# Mutating a minibinder against an N-acetyltransferase domain

The target is an N-acetyltransferase domain-containing protein from the Terrabacteria group.

Target sequence: MSQAPPIRVEVDGSRQHLEDAARIWAEATAVRDRESEIAPLALSREVIRAALDASPRSLLLVALDESECALGFVAAVPRPASGGDAKPVELTHVGVDPAVWGGGVGSTLLRSTADALRAEGFSRAFLEVYEDNERAVGLYERLGWRPTGAVHPHPRSGRALRDFTLEL

Starting binder: GASEEEKRKALERVKKLKERAKRGEDIFELAEEGYDILEKYFKDDPNLSRLLHKLFRFFFGPN

Co-folded model of the target and the binder:
Amino acid sequence: MSQAPPIRVEVDGSRQHLEDAARIWAEATAVRDRESEIAPLALSREVIRAALDASPRSLLLVALDESECALGFVAAVPRPASGGDAKPVELTHVGVDPAVWGGGVGSTLLRSTADALRAEGFSRAFLEVYEDNERAVGLYERLGWRPTGAVHPHPRSGRALRDFTLEL
Amino acid sequence: GASEEEKRKALERVKKLKERAKRGEDIFELAEEGYDILEKYFKDDPNLSRLLHKLFRFFFGPN
């Protein structure tokens, strides 16, 4: 039996891991969707960069191994205040390198993200996930995320997308 | 930056790419083409972030 490697989660203020985040996200979504190719890396990078540029309060969190290799990331972007939520935030991107799925990286990353968002004064977090992604849904539920009740079809595939929320 | 007419034509081109994807053409090539169009015509437009998000979500799903 081998011991799980130590993981460090940090806010990546310099965005030195932005290219890694784009790669992880493109690879994770391809595995999720059973695709043999990945999303274009330039598009993936620019979508994440644009999310981070949307607000000075946007955060990029990265899970790193002992060699400072990125294992996972979260991009978090403030939403406009509404509906009684003074400082809502959306997790626009959540990705874990498929090679390390099942090793606790996602759980550690999401708990550290919630802590960082609380420290920034956000009141509630939101995310969207395919309802049929049972691994991710199970992880979010175990960490205290709850469905908002909103479900939307994906515009190309028709797969159900479910909104989740976490009180911070 | 691009004129409003150029932007309208660019969005129509992206819409056609989405239609081709629904018909089963290669989503990876079509997404890259859509990205190139949006970057070219919307690089200084405050809507670029929203347009890239919608493009990516259409081709590859959420987060």

All structures and outcomes here are computed predictions, not measurements.

## 1. F59→L

True or false: the F59→L variant binds less tightly than the starting design.

Result: False; it is predicted to bind more tightly and becomes the baseline. Either residue at this helix 3 position hydrogen-bonds to target R156 through its backbone. Binder K22, E32 and H53 gain contacts with target R156, L43 and T92, respectively, so the smaller leucine may let the binder settle differently.

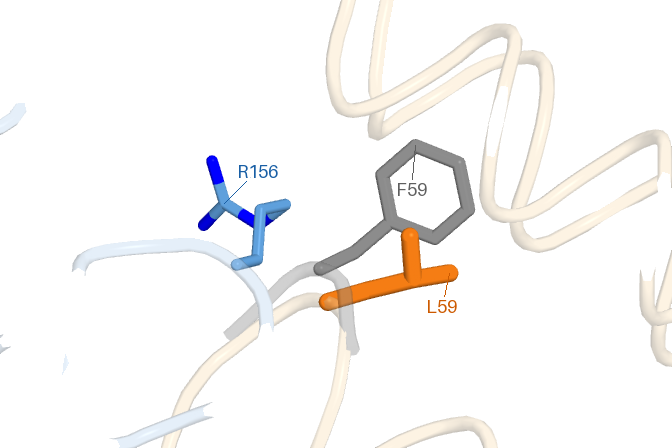
F59→L beside target R156, with the old side chain gray, the new one orange and target residues blue. Here and below, any dashes link polar atoms that lie close in one sampled model; the text counts only contacts that most of the models share.

## 2. P62→L

How does P62→L rate as a modification?

Result: Very harmful to predicted binding. In the binder's tail, P62 hydrogen-bonds through its backbone to target R32 and rests against E128, V129, Y130 and L161. Leucine loses these contacts, suggesting that proline's rigid ring holds the tail in place.

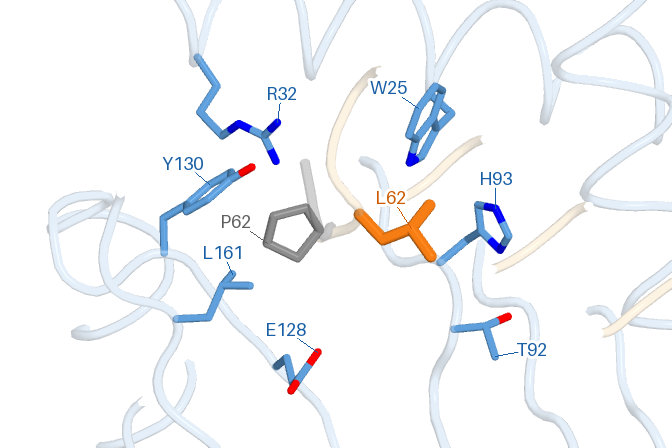
P62→L with target R32, E128, Y130 and L161.

## 3. K22→N/E32→D

Is K22→N/E32→D expected to keep, gain or lose binding?

Result: It is expected to lose a great deal. Binder K22 in helix 1 lies against target R156, and binder E32 in helix 2 against target L43. Both shorter replacements only graze the target, but their effects cannot be separated.

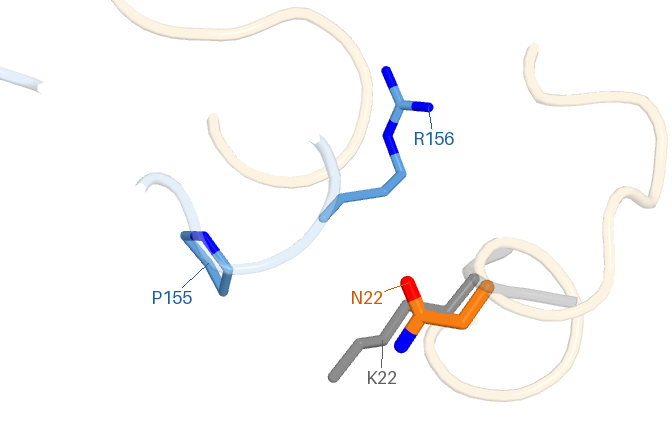
K22→N near target P155 and R156.

## 4. R57→K/L59→D

Is R57→K/L59→D a better, worse or equivalent binder?

Result: Much worse, by prediction, with no reliable placement on the target. In the baseline, binder R57 forms a salt bridge with target E128. Lysine keeps that charge, whereas aspartate puts a charge where a hydrophobic residue sat, making L59→D the likelier cause.

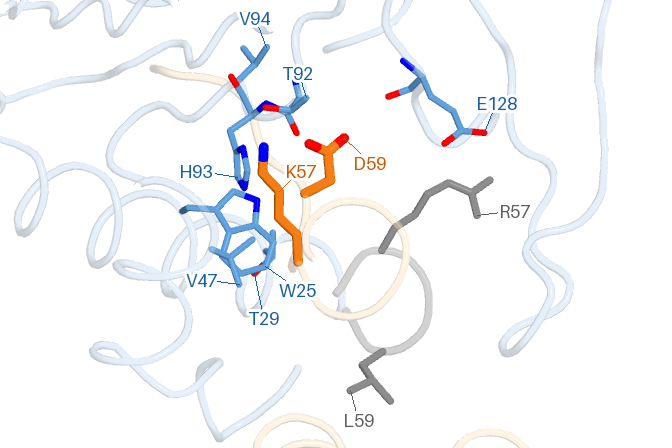
R57→K/L59→D laid onto the baseline's pose, with target W25, V47, H93 and E128.

## 5. F58→I/G61→V

Would F58→I/G61→V hurt how the binder sticks?

Result: Yes, it is predicted to hurt badly. Binder F58 packs against target P155 and R156 and makes backbone hydrogen bonds to H154 and R156; isoleucine loses this hold. In the tail, V61 adds contacts with target R32, Y130, H154 and L161, yet may forbid a turn that glycine allows. Either mutation could be responsible.

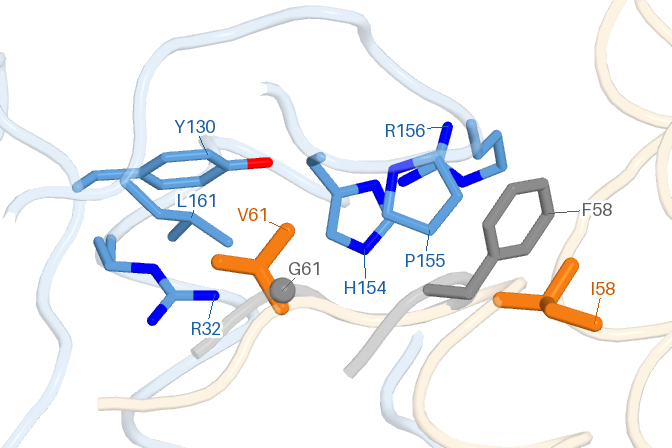
F58→I/G61→V with target R32, Y130, H154, P155 and R156.

## 6. E32→Y/L52→W

Does E32→Y/L52→W help or hurt?

Result: It hurts predicted binding. Binder Y32 keeps target L43 and adds P40, while position 52 in helix 3 trades target V47 for A50. The bulky rings may shift the helices, though the contacts offer no clear explanation.

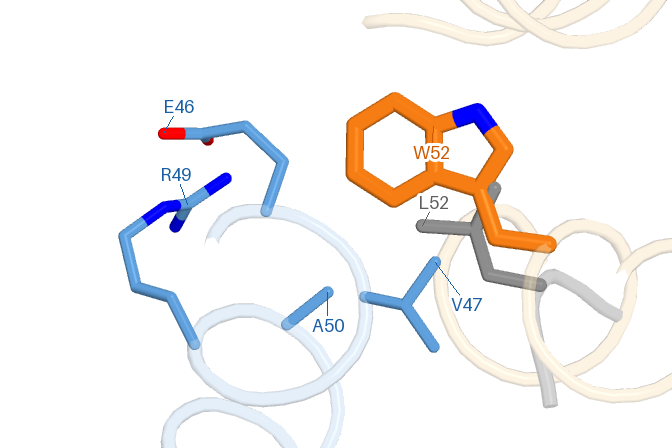
L52→W with target E46, V47, R49 and A50.

## 7. E32→D/S49→N

True or false: the E32→D/S49→N variant binds less tightly than the baseline.

Result: True, and the predicted loss is large. Binder N49 in helix 3 touches target A50 just as serine does, while D32 exchanges target L43 for P40. This second setback involving E32→D casts suspicion on the shorter acid without isolating it.

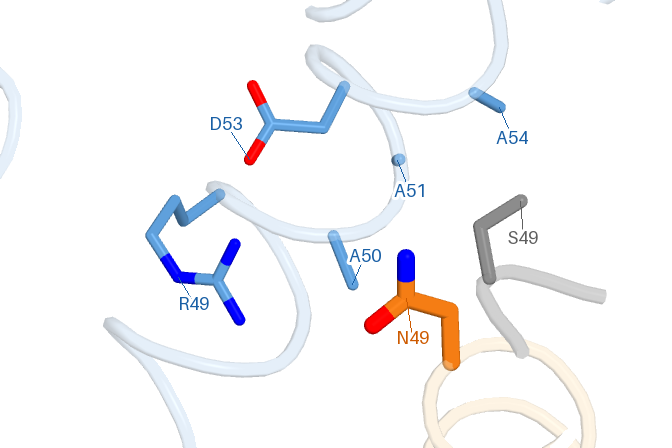
S49→N with target A50, A51, D53 and A54.

## 8. K22→E/L52→M

How does K22→E/L52→M rate?

Result: Very harmful, most likely. Binder E22 hardly meets target R156 despite their opposite charges. Binder M52 leaves target V47 for L43 and E46, and binder E32 and Y35 lose those same partners, respectively. Methionine may be displacing its neighbours, but it is not tested alone.

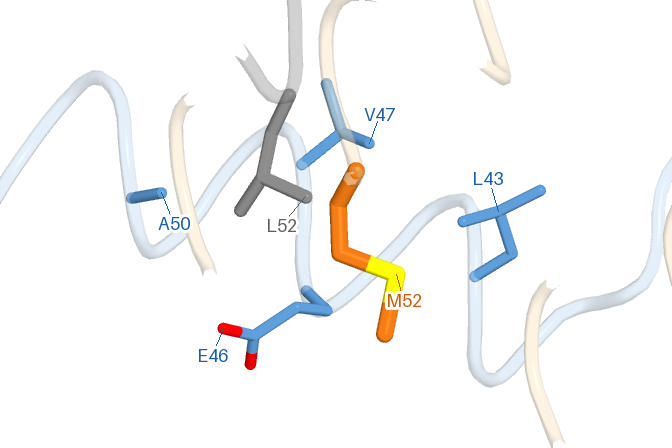
L52→M with target L43, E46, V47 and A50.

## 9. S49→M

Should we expect S49→M to keep, gain or lose binding?

Result: It is predicted to lose heavily. Serine touches target A50, and methionine adds A51 and A54, so the contacts do not explain the drop. Covering more of this alanine patch is no guarantee of improvement.

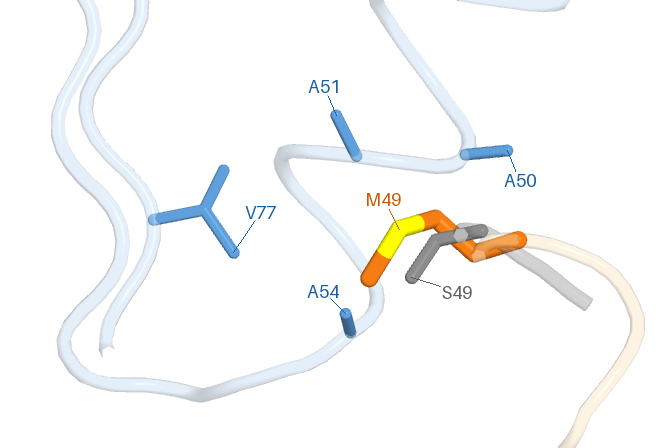
S49→M with target A50, A51, A54 and V77.

## 10. R57→K/L59→F

Evaluate R57→K/L59→F: better, worse or equivalent?

Result: A worse binder, by prediction. Binder K57 keeps the salt bridge to target E128, and both positions keep their backbone hydrogen bonds. Undoing variant 1 could account for the decline. Since lysine is compatible with a pose here, aspartate looks more responsible for variant 4.

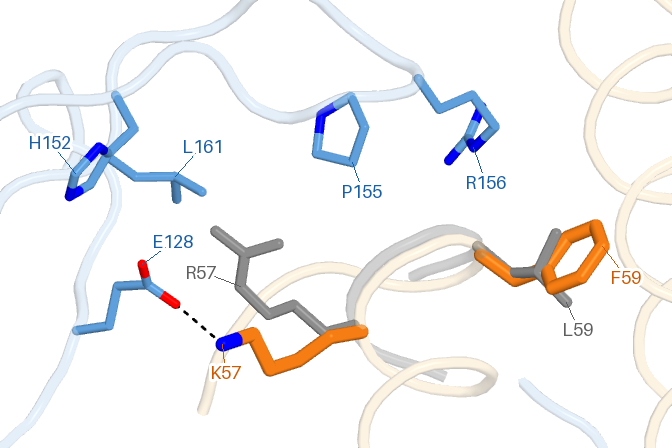
R57→K/L59→F with target E128, P155, R156 and L161.

## 11. K22→S/N63→W

Would K22→S/N63→W hurt binding?

Result: Yes, severely, according to the prediction. Binder S22 all but loses target R156. At the binder's C-terminus, N63 only brushes the target, whereas tryptophan presses against target W25, A28, T29, R32 and V94. The rigid ring may fit awkwardly, though the serine could also contribute.

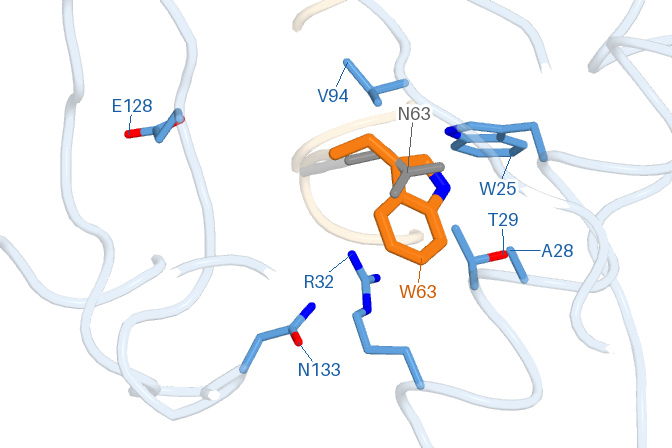
N63→W with target W25, A28, T29, R32 and V94.

## 12. L52→E/H53→I

Does L52→E/H53→I help or hurt?

Result: It helps predicted binding, and both mutations enter the baseline. Binder E52 gives up target V47 for a salt bridge with target R49. Binder position 53 moves from target T92 to A50 and A51, whose methyl groups suit isoleucine. Both matches are chemically sensible, so the credit stays with the pair.

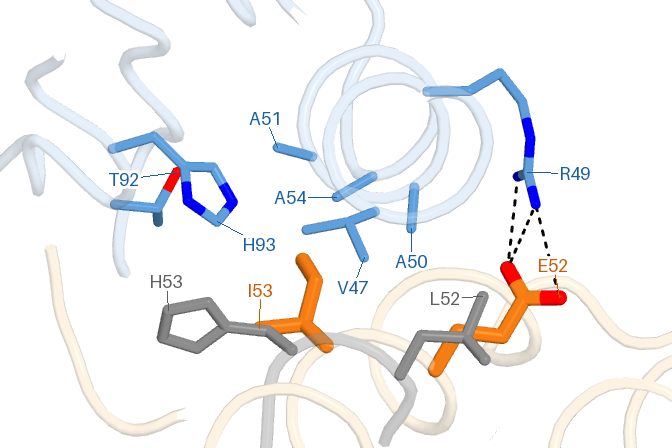
L52→E/H53→I with target V47, R49, A50, A51 and T92.

## 13. L59→G

True or false: the L59→G variant binds less tightly than the baseline.

Result: True; predicted binding falls sharply, and no dependable pose emerges. Glycine could still make the backbone hydrogen bond to target R156, but it removes hydrophobic bulk and loosens helices. Together with the phenylalanine and aspartate variants, this suggests that binder position 59 needs a medium-sized hydrophobic side chain.

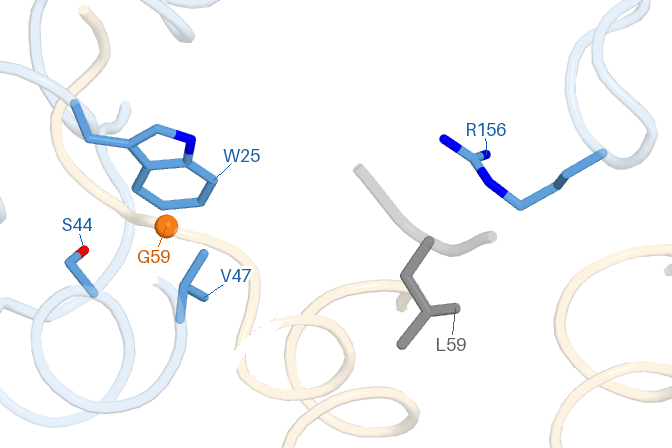
L59→G laid onto the baseline's pose, with target W25, S44, V47 and R156.

## 14. S49→G/E52→L

How would you rate S49→G/E52→L?

Result: Harmful, most likely. In this baseline, binder S49 contacts target A50, D53 and A54, and glycine largely withdraws from them. Binder L52 returns to target V47 at the cost of the salt bridge with target R49. Either loss could matter.

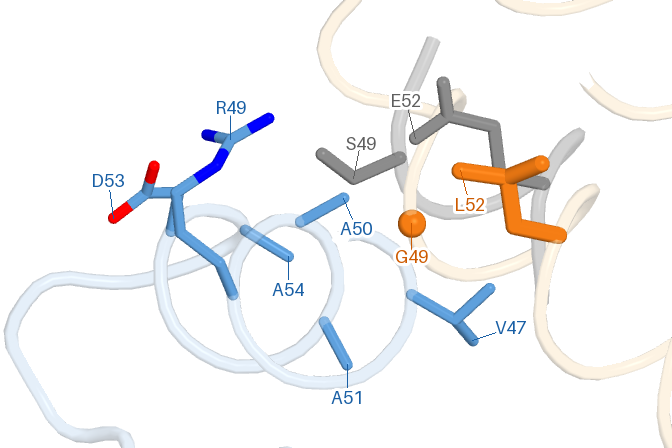
S49→G/E52→L with target V47, R49, A50, D53 and A54.

## 15. E39→I/F58→L

Is E39→I/F58→L likely to keep, gain or lose binding?

Result: It is predicted to keep about the same binding, and the baseline stays. Removing binder E39 from helix 2 sacrifices a salt bridge with target R49 but relieves a like-charge approach to target E46, which may balance out. Binder L58 loses target R156 yet keeps H154 and P155, which isoleucine scarcely reaches in variant 5.

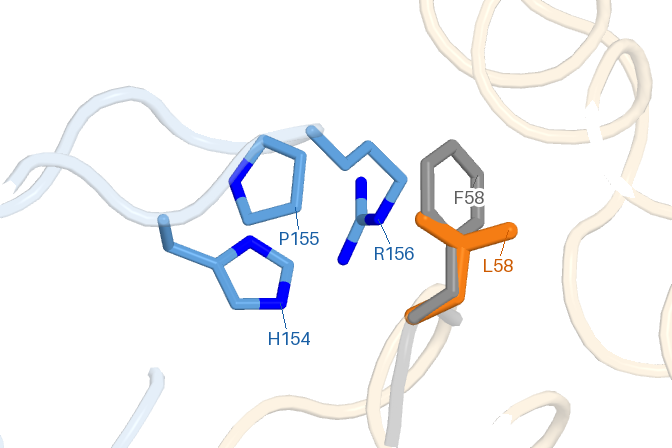
F58→L with target H154, P155 and R156.

## 16. S49→R/N63→M

Is S49→R/N63→M a better, worse or equivalent binder?

Result: A better binder, by prediction, and the new baseline. Binder R49 keeps serine's contacts and, unlike the other replacements tried there, brings a positive charge near target D53, although no salt bridge appears. Binder N63 touches only target W25; M63 adds A28 and R32, plus backbone hydrogen bonds to H93 and V94. Flexible methionine may seat the tail better than tryptophan, but neither mutation is isolated.

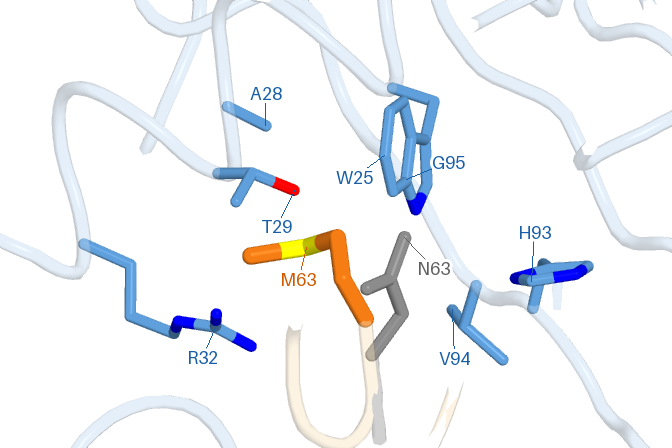
N63→M with target W25, A28, R32, H93 and V94.

## 17. K22→T

Would K22→T hurt how the binder sticks?

Result: No, it has little predicted effect, and the baseline keeps K22. Threonine nearly loses target R156, so that contact seems dispensable here. The partner mutations may therefore explain the losses in variants 3, 8 and 11, although those use an earlier baseline.

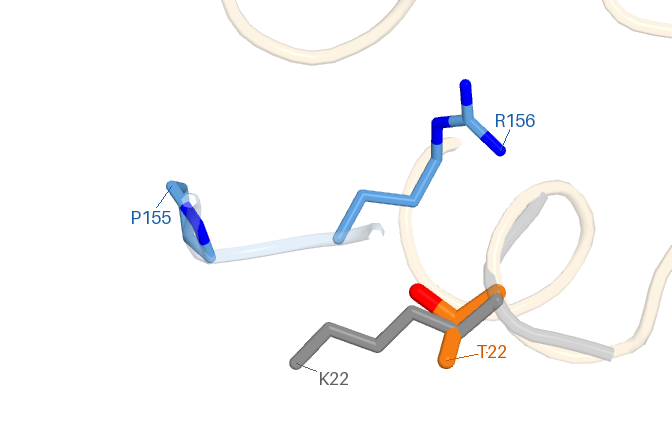
K22→T near target P155 and R156.

## What this target wants

The best design is variant 16, carrying S49→R/L52→E/H53→I/F59→L/N63→M. It is predicted to bind far better than the start, with a confidently modelled interface.

Final binder: GASEEEKRKALERVKKLKERAKRGEDIFELAEEGYDILEKYFKDDPNLRRLEIKLFRFLFGPM

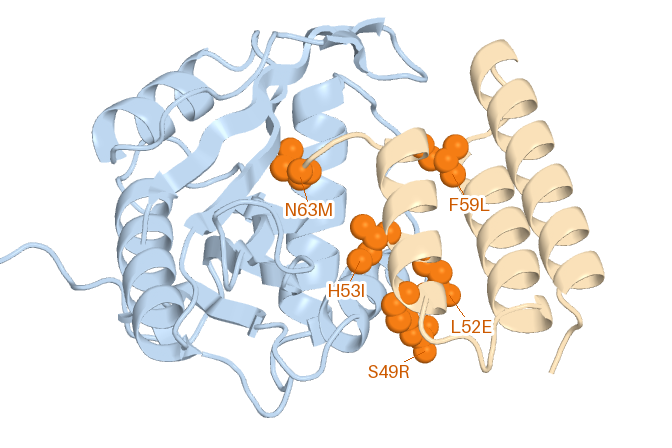
The final complex, with the target pale blue, the binder pale orange and side chains that differ from the start as orange spheres.

The predictions favor an interface carried by the binder's helix 3 and tail. Leucine at 59 and proline at 62 have the clearest support. Binder R57 supplies a positive charge for target E90 and E128, and position 58 accepts phenylalanine or, apparently, leucine against target P155. Hydrophobic binder F28, F56 and F60, never mutated, cover target I38 to P40, L43, V47 and W25.

Two pairs are favored: an acid at binder 52 for target R49 with isoleucine at 53 for the alanine patch, and arginine at binder 49 near target D53 with methionine at 63 against target W25.

The predictions argue against glycine at binder 59, leucine at 62 and methionine at 49. Aspartate at 32 or 59, tryptophan at 52 or 63, and F58→I/G61→V are suspect, though seen only in double mutants. Extra contacts alone do not reliably improve predicted binding.